# Mutating a minibinder against CheW

The binder covers a largely hydrophobic surface of the chemotaxis protein CheW from Hyphomicrobiales, where a proline-rich loop lies beside β-strands and the C-terminal tail.

Target sequence: MSSMSAAVQMVSDVPTAGEESYFTVFAGGEAFGLSVLQAQTIFRITSVTPIPLGPADIVGLVNLRGKIVTAVSLRRRLGIPMDDVQNALAIGIEHKGENFALIVDEVGDVLTLDASMKVQIPAHFDPARSRLMTGLYKVGNLLIPALNIGALFDFTN

Starting minibinder, 66 residues: HNLSYEEKKKILKSDPEYKKLRKELKEYIGGENFFKFIIKHIIAKAKDPEEVKERLEELIERLKNQ

Backbone model:
């Protein structure tokens, strides 16, 4: 009895391969997937400390619950004109043991994506945007790019 | 004419004022990888070692006034 229950429990504890949950985030009217495993919190930016001579892609430093974190704009990374960052919506993200803020226009529903939904990124798709994606997913009639968190916060280039 | 990144870095490496400013800024920025990136970026973009120190001091002052 209990050994049969334990065996079933062991099978159901195995993660389903290729199945992941994503927040839908928006920039410039376009929808993107952001892994829920990497998103820590959602907050409003109250002030921004600009970095002198800082990279154009970095909005500045912001306060996240008493911690100073780097704010990156999804719009700027996508080459979309950016609105005022005052009171902007941001997602706290942990990457390589460091905390960042990703500024987005809006946060939508959570989607479950798996490998069967993944489609090929077209060969002539904008290379600058393709580098910011881990994949492209067909969800119903929509194509949802999954954001590459490493590429979003990789400033070594 | 303009100092290279390596020339600026060499001068700053032995500069006590730069070391003090760098240490102070590190106390505000907790992420080691991002801190190193920002330092590298400011050194690369600055005209000379004196501008590096000016920009670091400016950033620190901005952070204190938050």
């Amino acid at each position: 009895m209990s050994s049969m229950s334990a065996a079933v429990q062991m099978v159901s504890d195995v993660p389903t391969a290729g199945e992941e949950s994503y927040f839908t985030v928006f920039a410039g009217g376009e929808a993107f997937g952001l892994s829920v495993l990497q998103a820590q919190t959602i907050f409003r930016i109250t002030s921004v400390t600009p970095i002198p001579l800082g990279p154009a892609d970095i909005v500045g430093l912001v306060n996240l619950r008493g911690k100073i974190v780097t704010a990156v704009s999804l719009r700027r990374r996508l080459g979309i004109p950016m609105d005022d960052v005052q009171n902007a919506l941001a997602i706290g993200i942990e990457h390589k043991g460091e905390n960042f803020a990703l500024i987005v226009d809006e946060v939508g529903d959570v989607l479950t994506l798996d490998a069967s939904m993944k489609v090929q990124i077209p060969a002539h798709f904008d290379p600058a945007r393709s580098r910011l994606m881990t994949g492209l997913y067909k969800v119903g009639n929509l194509l949802i790019p999954a954001l590459n968190i490493g590429a979003l916060f990789d400033f070594t280039n | 004419h303009n100092l290279s990144y390596e020339e600026k870095k060499k001068i700053l490496k032995s500069d006590p004022e730069y070391k003090k400013l760098r240490k102070e800024l590190k106390e505000y920025i907790g992420g080691e990888n991002f801190f190193k990136f920002i330092i590298k970026h400011i050194i690369a973009k600055a005209k000379d070692p004196e501008e590096v120190k000016e920009r670091l001091e400016e950033l620190i002052e901005r952070l204190k006034n938050q």

The binder's third and fourth helices meet the target loop from T49 to P55, while the third also reaches target I58, E98 and F155. All structures and binding outcomes here are computer predictions, with nothing measured. Each trial mutates the parent sequence, the highest-ranked binder up to that point, and is compared with it.

## Trial 1: R62W

What happens when R62, in the binder's fourth helix, becomes tryptophan?

Prediction: R62W greatly reduces binding, and the starting sequence remains the parent. Arginine lies against target T49 and hydrogen-bonds to the P50 backbone. The mutant cannot be placed reliably, perhaps because a rigid, bulky ring fits this loop edge poorly.

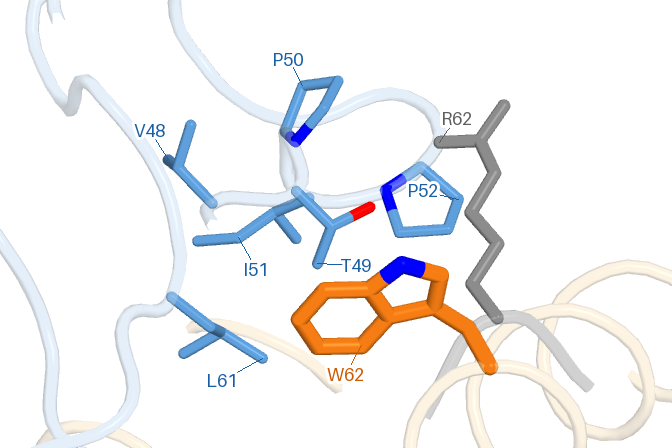
R62W near target T49, P50 and P52, with the old side chain gray, the new one orange and target residues blue. These views use one predicted model apiece and draw its polar contacts as dashes; only those that persist from model to model count as bonds in the text.

## Trial 2: Y28K and R62V

How do Y28K, in the second helix, and R62V fare together?

Prediction: The pair is expected to reduce affinity sharply and is dropped. Y28 only grazes target I68, whereas R62 engages T49 and P50. No trustworthy complex emerges. Valine is short, nonpolar and poor at forming helices, but either mutation could be responsible.

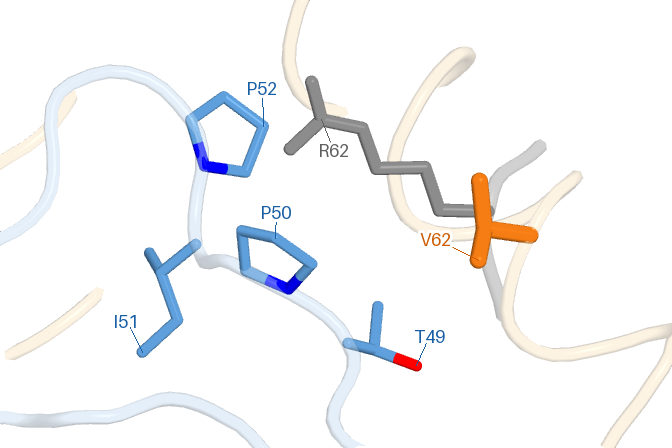
R62V beside target T49, P50, I51 and P52.

## Trial 3: E58M

What does E58M do in the fourth helix?

Prediction: Binding is reduced, so the parent stays. Glutamate rests against target P52, and with methionine the binder's placement becomes uncertain. Methionine could in principle cover a proline too, so this contact does not explain the loss.

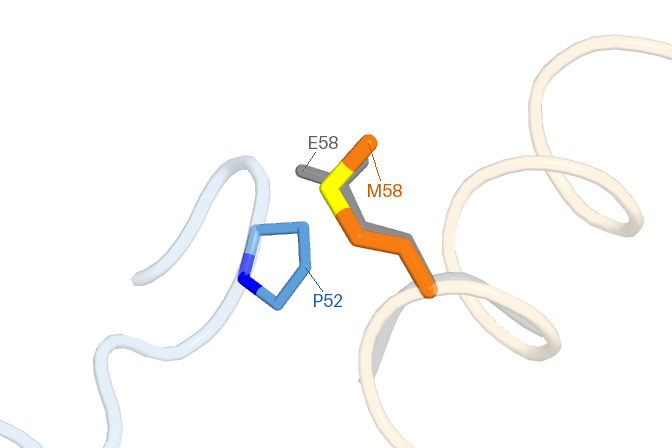
E58M beside target P52.

## Trial 4: F37Y

What follows from F37Y, which adds a hydroxyl in the third helix?

Prediction: Binding is improved, and F37Y enters the parent sequence. The ring keeps its contacts with target P55, I58 and F155 and adds a hydrogen bond to D57. Tyrosine probably suits a hydrophobic patch with an acidic rim.

Nearby, binder K45 gains a hydrogen bond to the target's G54 backbone, and I42 reaches L53. Binder F34 shifts toward target F100, giving up I51, L61 and its backbone bond to E98.

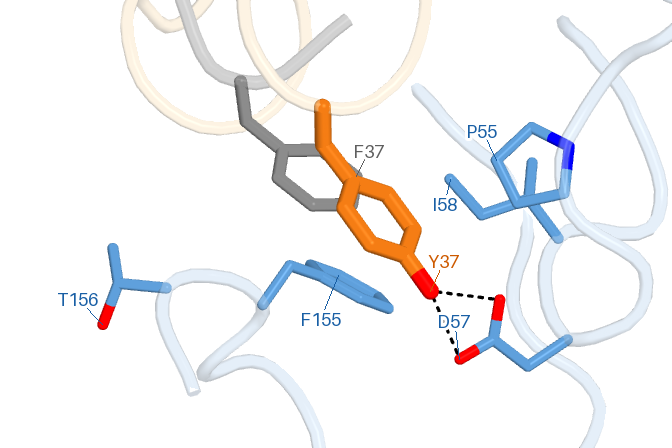
F37Y among target P55, D57, I58 and F155.

## Trial 5: R55F and E58G

What is the effect of R55F with E58G, both in the fourth helix?

Prediction: Binding is greatly reduced, and neither is kept. Phenylalanine preserves arginine's contacts with target P52 and L53, but glycine lets go of P52. Binder K45, E51 and R62 also lose contacts along that loop. Glycine may loosen the helix, though its effect is not isolated.

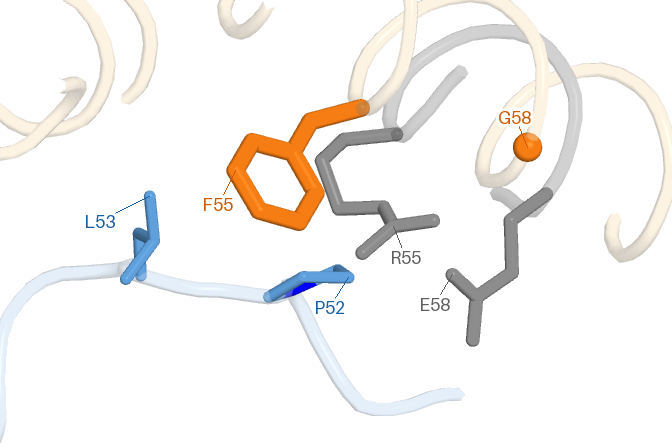
R55F and E58G beside target P52 and L53.

## Trial 6: G31S and N33D

How does the binder respond to G31S and N33D, just before and within the third helix?

Prediction: Binding is essentially unchanged, and the parent stands. Where glycine skims target E98, serine makes a backbone hydrogen bond to it and touches F100. Position 33 stays peripheral. Binder E32 loses its bond to E98 and F34 loses F100, so gains and losses may cancel.

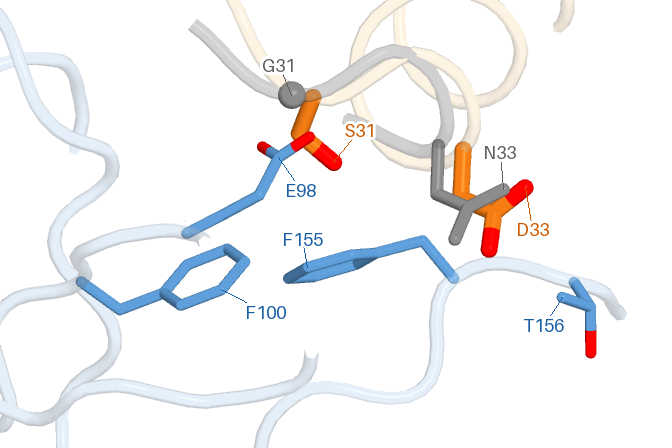
G31S and N33D near target E98, F100, F155 and T156.

## Trial 7: Y28F

What comes of removing the second-helix hydroxyl with Y28F?

Prediction: Affinity is expected to stay about level, and Y28 is retained. Either ring only brushes target I68, suggesting that the hydroxyl contributes little.

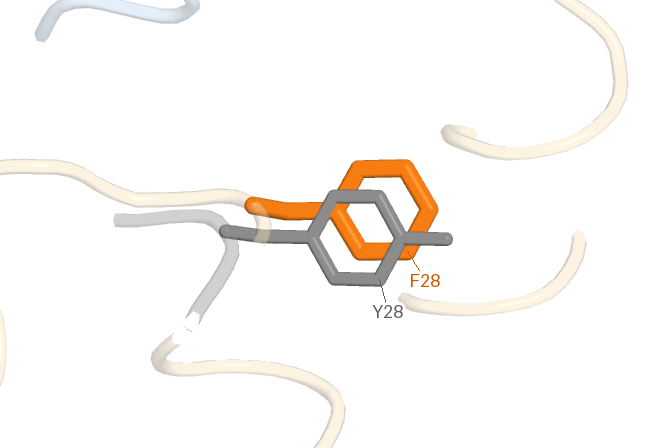
Y28F, with no target residue close enough to be drawn.

## Trial 8: A46M and E51F

How do A46M, in the loop after the third helix, and E51F, in the fourth, perform?

Prediction: Binding falls steeply, and both are discarded. In the parent, A46 is just within reach of target L53 and E51 lies against it. Larger hydrophobic groups might complement a leucine, yet the mutant has no dependable binding position. Crowding by either is possible.

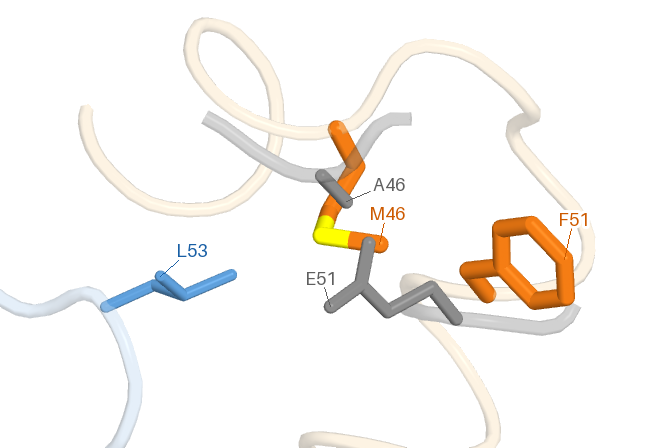
A46M and E51F around target L53.

## Trial 9: A46L

What does A46L do on its own?

Prediction: It is expected to reduce affinity greatly, so alanine stays. A marginal contact with target L53 gives way to a complex that cannot be modelled reliably. The binder's loop may need a small residue here, which could also account for trial 8.

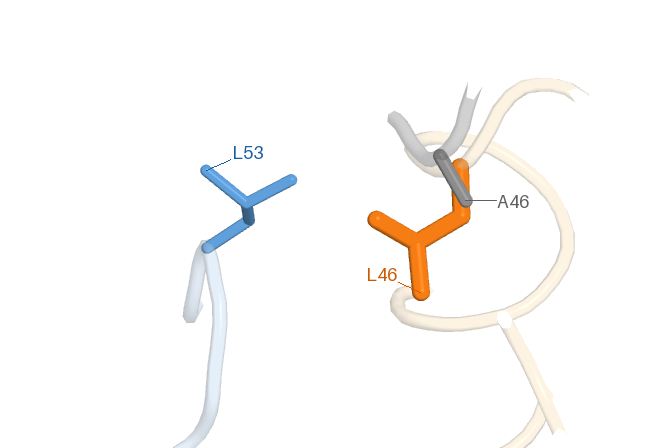
A46L beside target L53.

## Trial 10: L63E

What happens when L63E puts a charge into the fourth helix?

Prediction: Binding is reduced, and leucine is kept. Leucine touches target T49, L61 and I68. Glutamate holds T49 and L61, even hydrogen-bonding to T49, but loses I68, while binder E32 loses its bond to E98. The new bond probably cannot repay placing a charge against hydrophobic side chains.

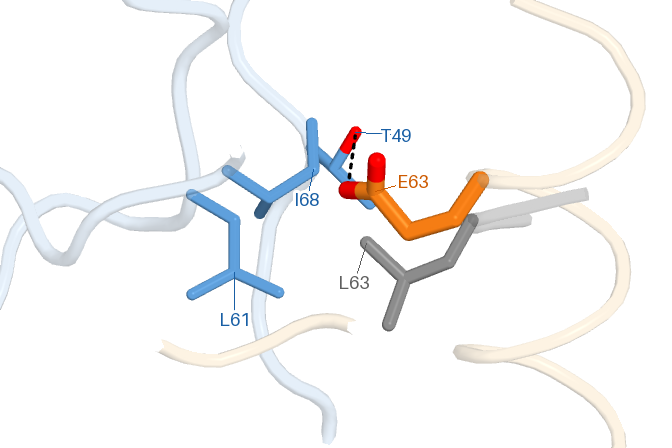
L63E among target T49, L61 and I68.

## Trial 11: K45F and E58F

What results from K45F and E58F, one in each contacting helix?

Prediction: Together they reduce binding heavily, leaving the parent in place. Lysine lies along target L53 and hydrogen-bonds to the G54 backbone, whereas phenylalanine cannot make that bond and scarcely reaches L53. F58 keeps glutamate's contact with P52, but binder R62 releases T49 and P50. A weaker hold on the loop is plausible, with the blame unresolved.

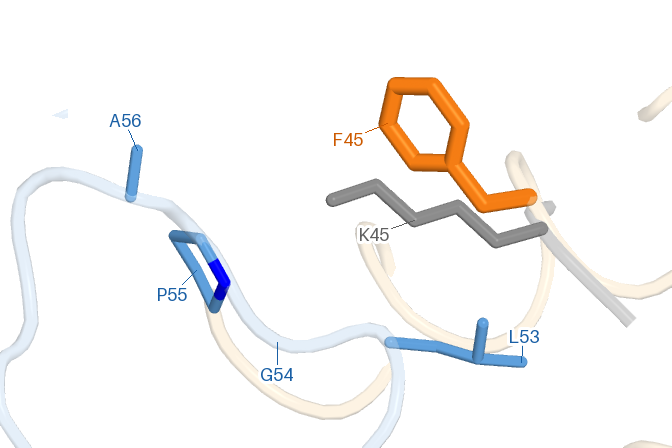
K45F near target L53, G54, P55 and A56.

## Trial 12: Y37R

How does Y37R fare in the third helix?

Prediction: Affinity is expected to drop, so tyrosine stays. Arginine might pair with target D57, but it retains only F155, losing P55, I58 and the D57 hydrogen bond. Binder K45 also loses G54, and L63 loses I68. This patch appears to favor an aromatic ring.

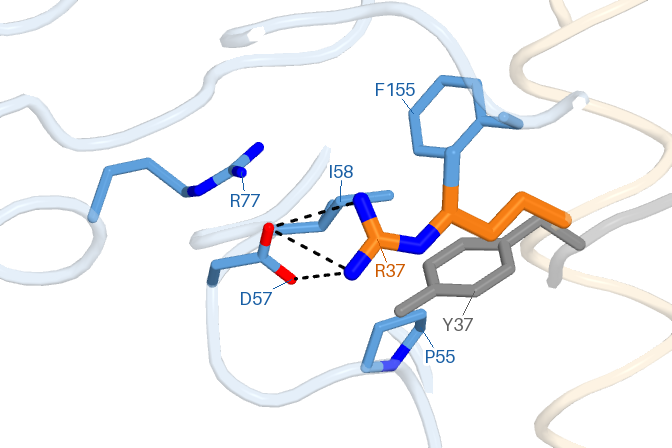
Y37R near target P55, D57, I58, R77 and F155.

## Trial 13: Y37F and L63F

What happens when the reversion Y37F accompanies L63F?

Prediction: Binding is greatly reduced, and the pair is rejected. No reliable complex forms in the model. Y37F removes the hydroxyl that bonds to target D57, but the starting binder docks with F37. That points to L63F, whose ring may fit poorly against target T49, L61 and I68.

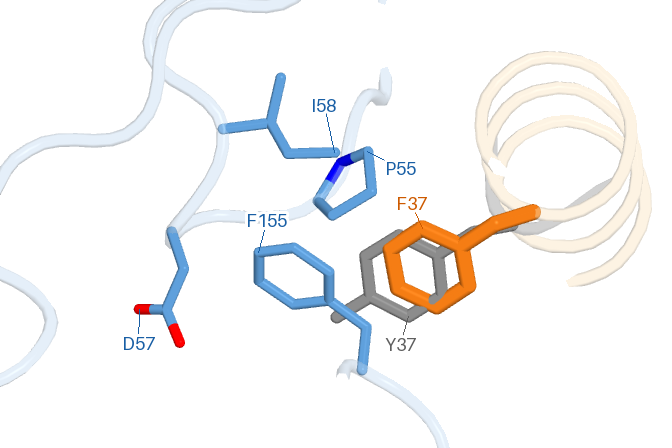
Y37F among target P55, D57, I58 and F155.

## Trial 14: H41W and A46R

What do H41W, in the third helix, and A46R do together?

Prediction: A large loss of affinity is expected, and the parent carries on. H41 rests on target P55 and A46 skims L53, but the mutant's placement is unresolved. Enlarging position 46 again may suffice to explain this, so tryptophan cannot be judged separately.

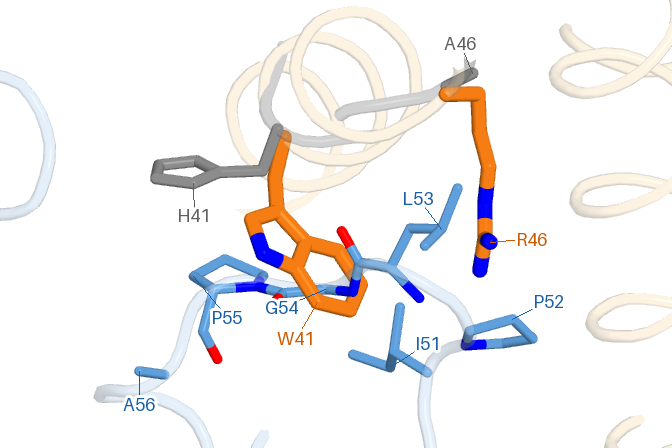
H41W and A46R laid onto the parent's pose, near the target loop from I51 to A56.

## Trial 15: F34A and R62Q

What is the outcome of F34A, in the third helix, with R62Q?

Prediction: Binding is greatly improved, and both join the parent sequence. F34 touches target I58, T70, F100, F153 and F155; alanine keeps only F155 and makes a backbone hydrogen bond to E98. Glutamine retains T49 but gives up arginine's hold on P50 and P52. Binder I42 now reaches target I51.

With so much contact lost, the contacts alone do not explain the gain. Smaller side chains may let the helices settle better, but neither mutation can be credited alone. The P50 bond appears dispensable, so its loss is an unlikely explanation for trials 1 and 2.

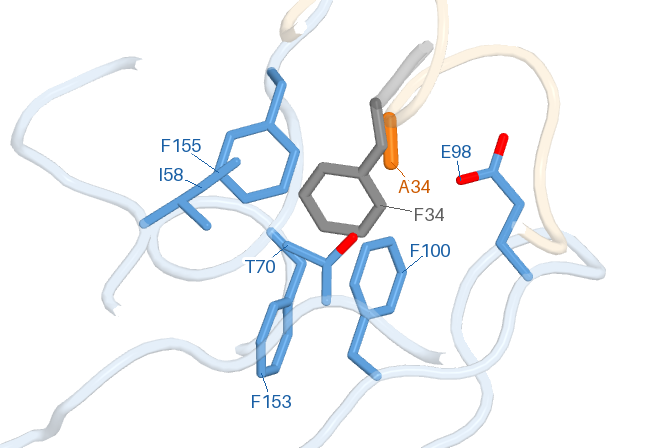
F34A near target I58, T70, E98, F100, F153 and F155.

## Trial 16: Y28W and E51L

How do Y28W and E51L affect the new parent?

Prediction: Binding is about the same, and neither is adopted. Tryptophan makes fuller contact with target I68 than tyrosine does, and leucine takes over glutamate's contact with L53. However, binder E58 loses target P52, and L59 loses I51 and P52, possibly offsetting the gain.

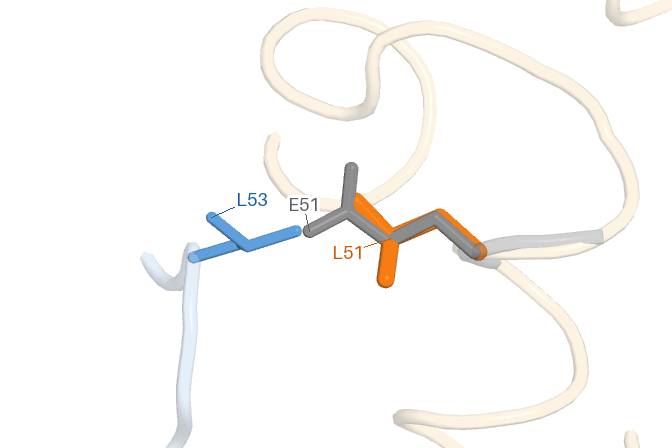
E51L beside target L53.

## Trial 17: N33D and R55K

What does N33D do when paired with R55K?

Prediction: The pair is expected to enhance affinity and is carried forward. Aspartate trades asparagine's hydrogen bonds to target E98 for a salt bridge with K96. Lysine keeps arginine's contacts with P52 and L53. Binder G31 gains a backbone bond to E98 as A34 loses one, and Q62 leaves T49.

The salt bridge is a plausible cause, although R55K may contribute. N33D makes no such bridge in trial 6, so its value seems to depend on the surrounding sequence.

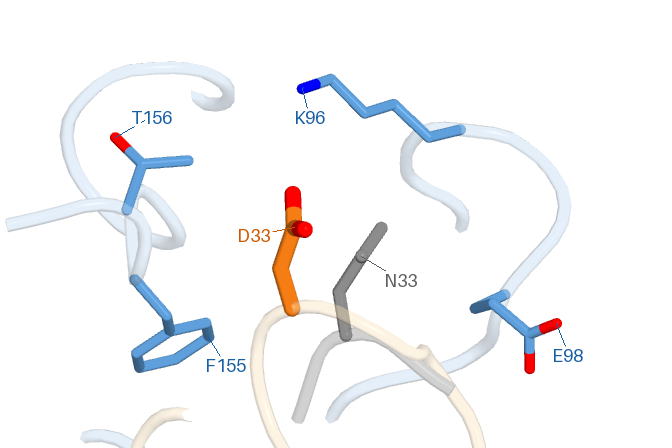
N33D near target K96, E98, F155 and T156.

## Trial 18: I38F and K45F

What follows from I38F and K45F, both in the third helix?

Prediction: Binding is reduced, and the parent is retained. F38 touches target I51, P55 and I58, just as isoleucine does. F45 again loses the G54 hydrogen bond and most contact with L53. New contacts from binder E32, A34 and H41 to target E98, T70 and L53, respectively, apparently do not compensate. K45F is the likelier cause but is never tested alone.

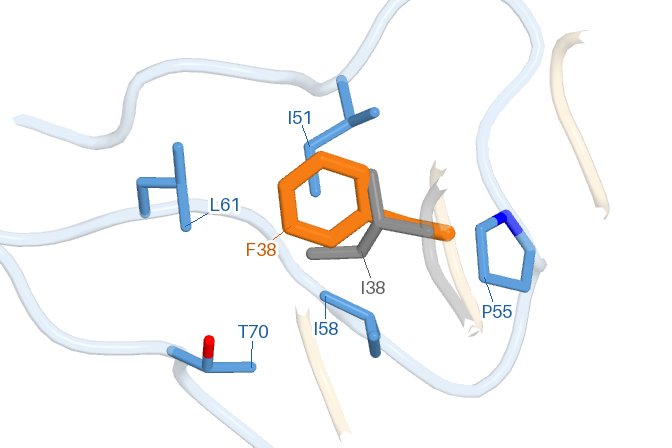
I38F among target I51, P55, I58, L61 and T70.

## The resulting binder

The best design comes from trial 17 and carries N33D, F34A, F37Y, R55K and R62Q. Its interface is modelled with confidence, and its predicted binding is greatly improved over the start.

Final sequence: HNLSYEEKKKILKSDPEYKKLRKELKEYIGGEDAFKYIIKHIIAKAKDPEEVKEKLEELIEQLKNQ

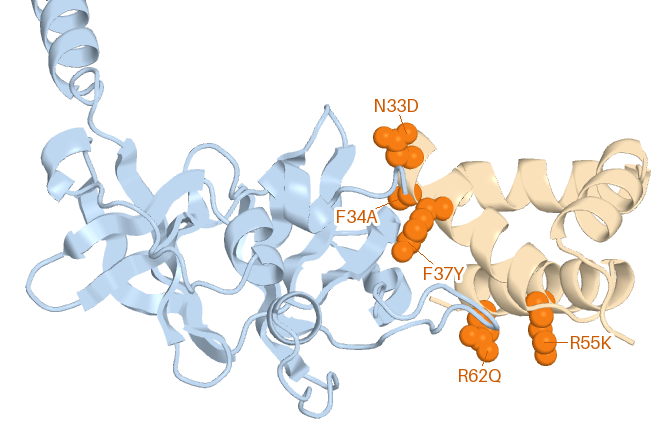
The final complex, with the target pale blue, the binder pale orange and side chains that differ from the start as orange spheres.

## What this CheW surface favors

The predictions favor a binder that covers the target's I51–P55 loop with I38, H41, I42 and L59, flanked by long polar side chains at 45, 55 and 58. Position 37 does best with tyrosine, whose ring meets target P55, I58 and F155 while its hydroxyl reaches D57. Leucine suits position 63, against target T49, L61 and I68.

At the edges, the favored design bonds K45 to the target's G54 backbone and Q66 to T49, and pairs D33 with K96. Alanine at 34 with glutamine at 62 is favored as a combination, while position 28 tolerates different aromatic residues.

The predictions argue against enlarging A46, placing tryptophan at 62 or methionine at 58, introducing charge at 37 or 63 and, less certainly, putting phenylalanine at 45 or 63. Although the surface is largely hydrophobic, no trial that adds hydrophobic bulk improves predicted binding.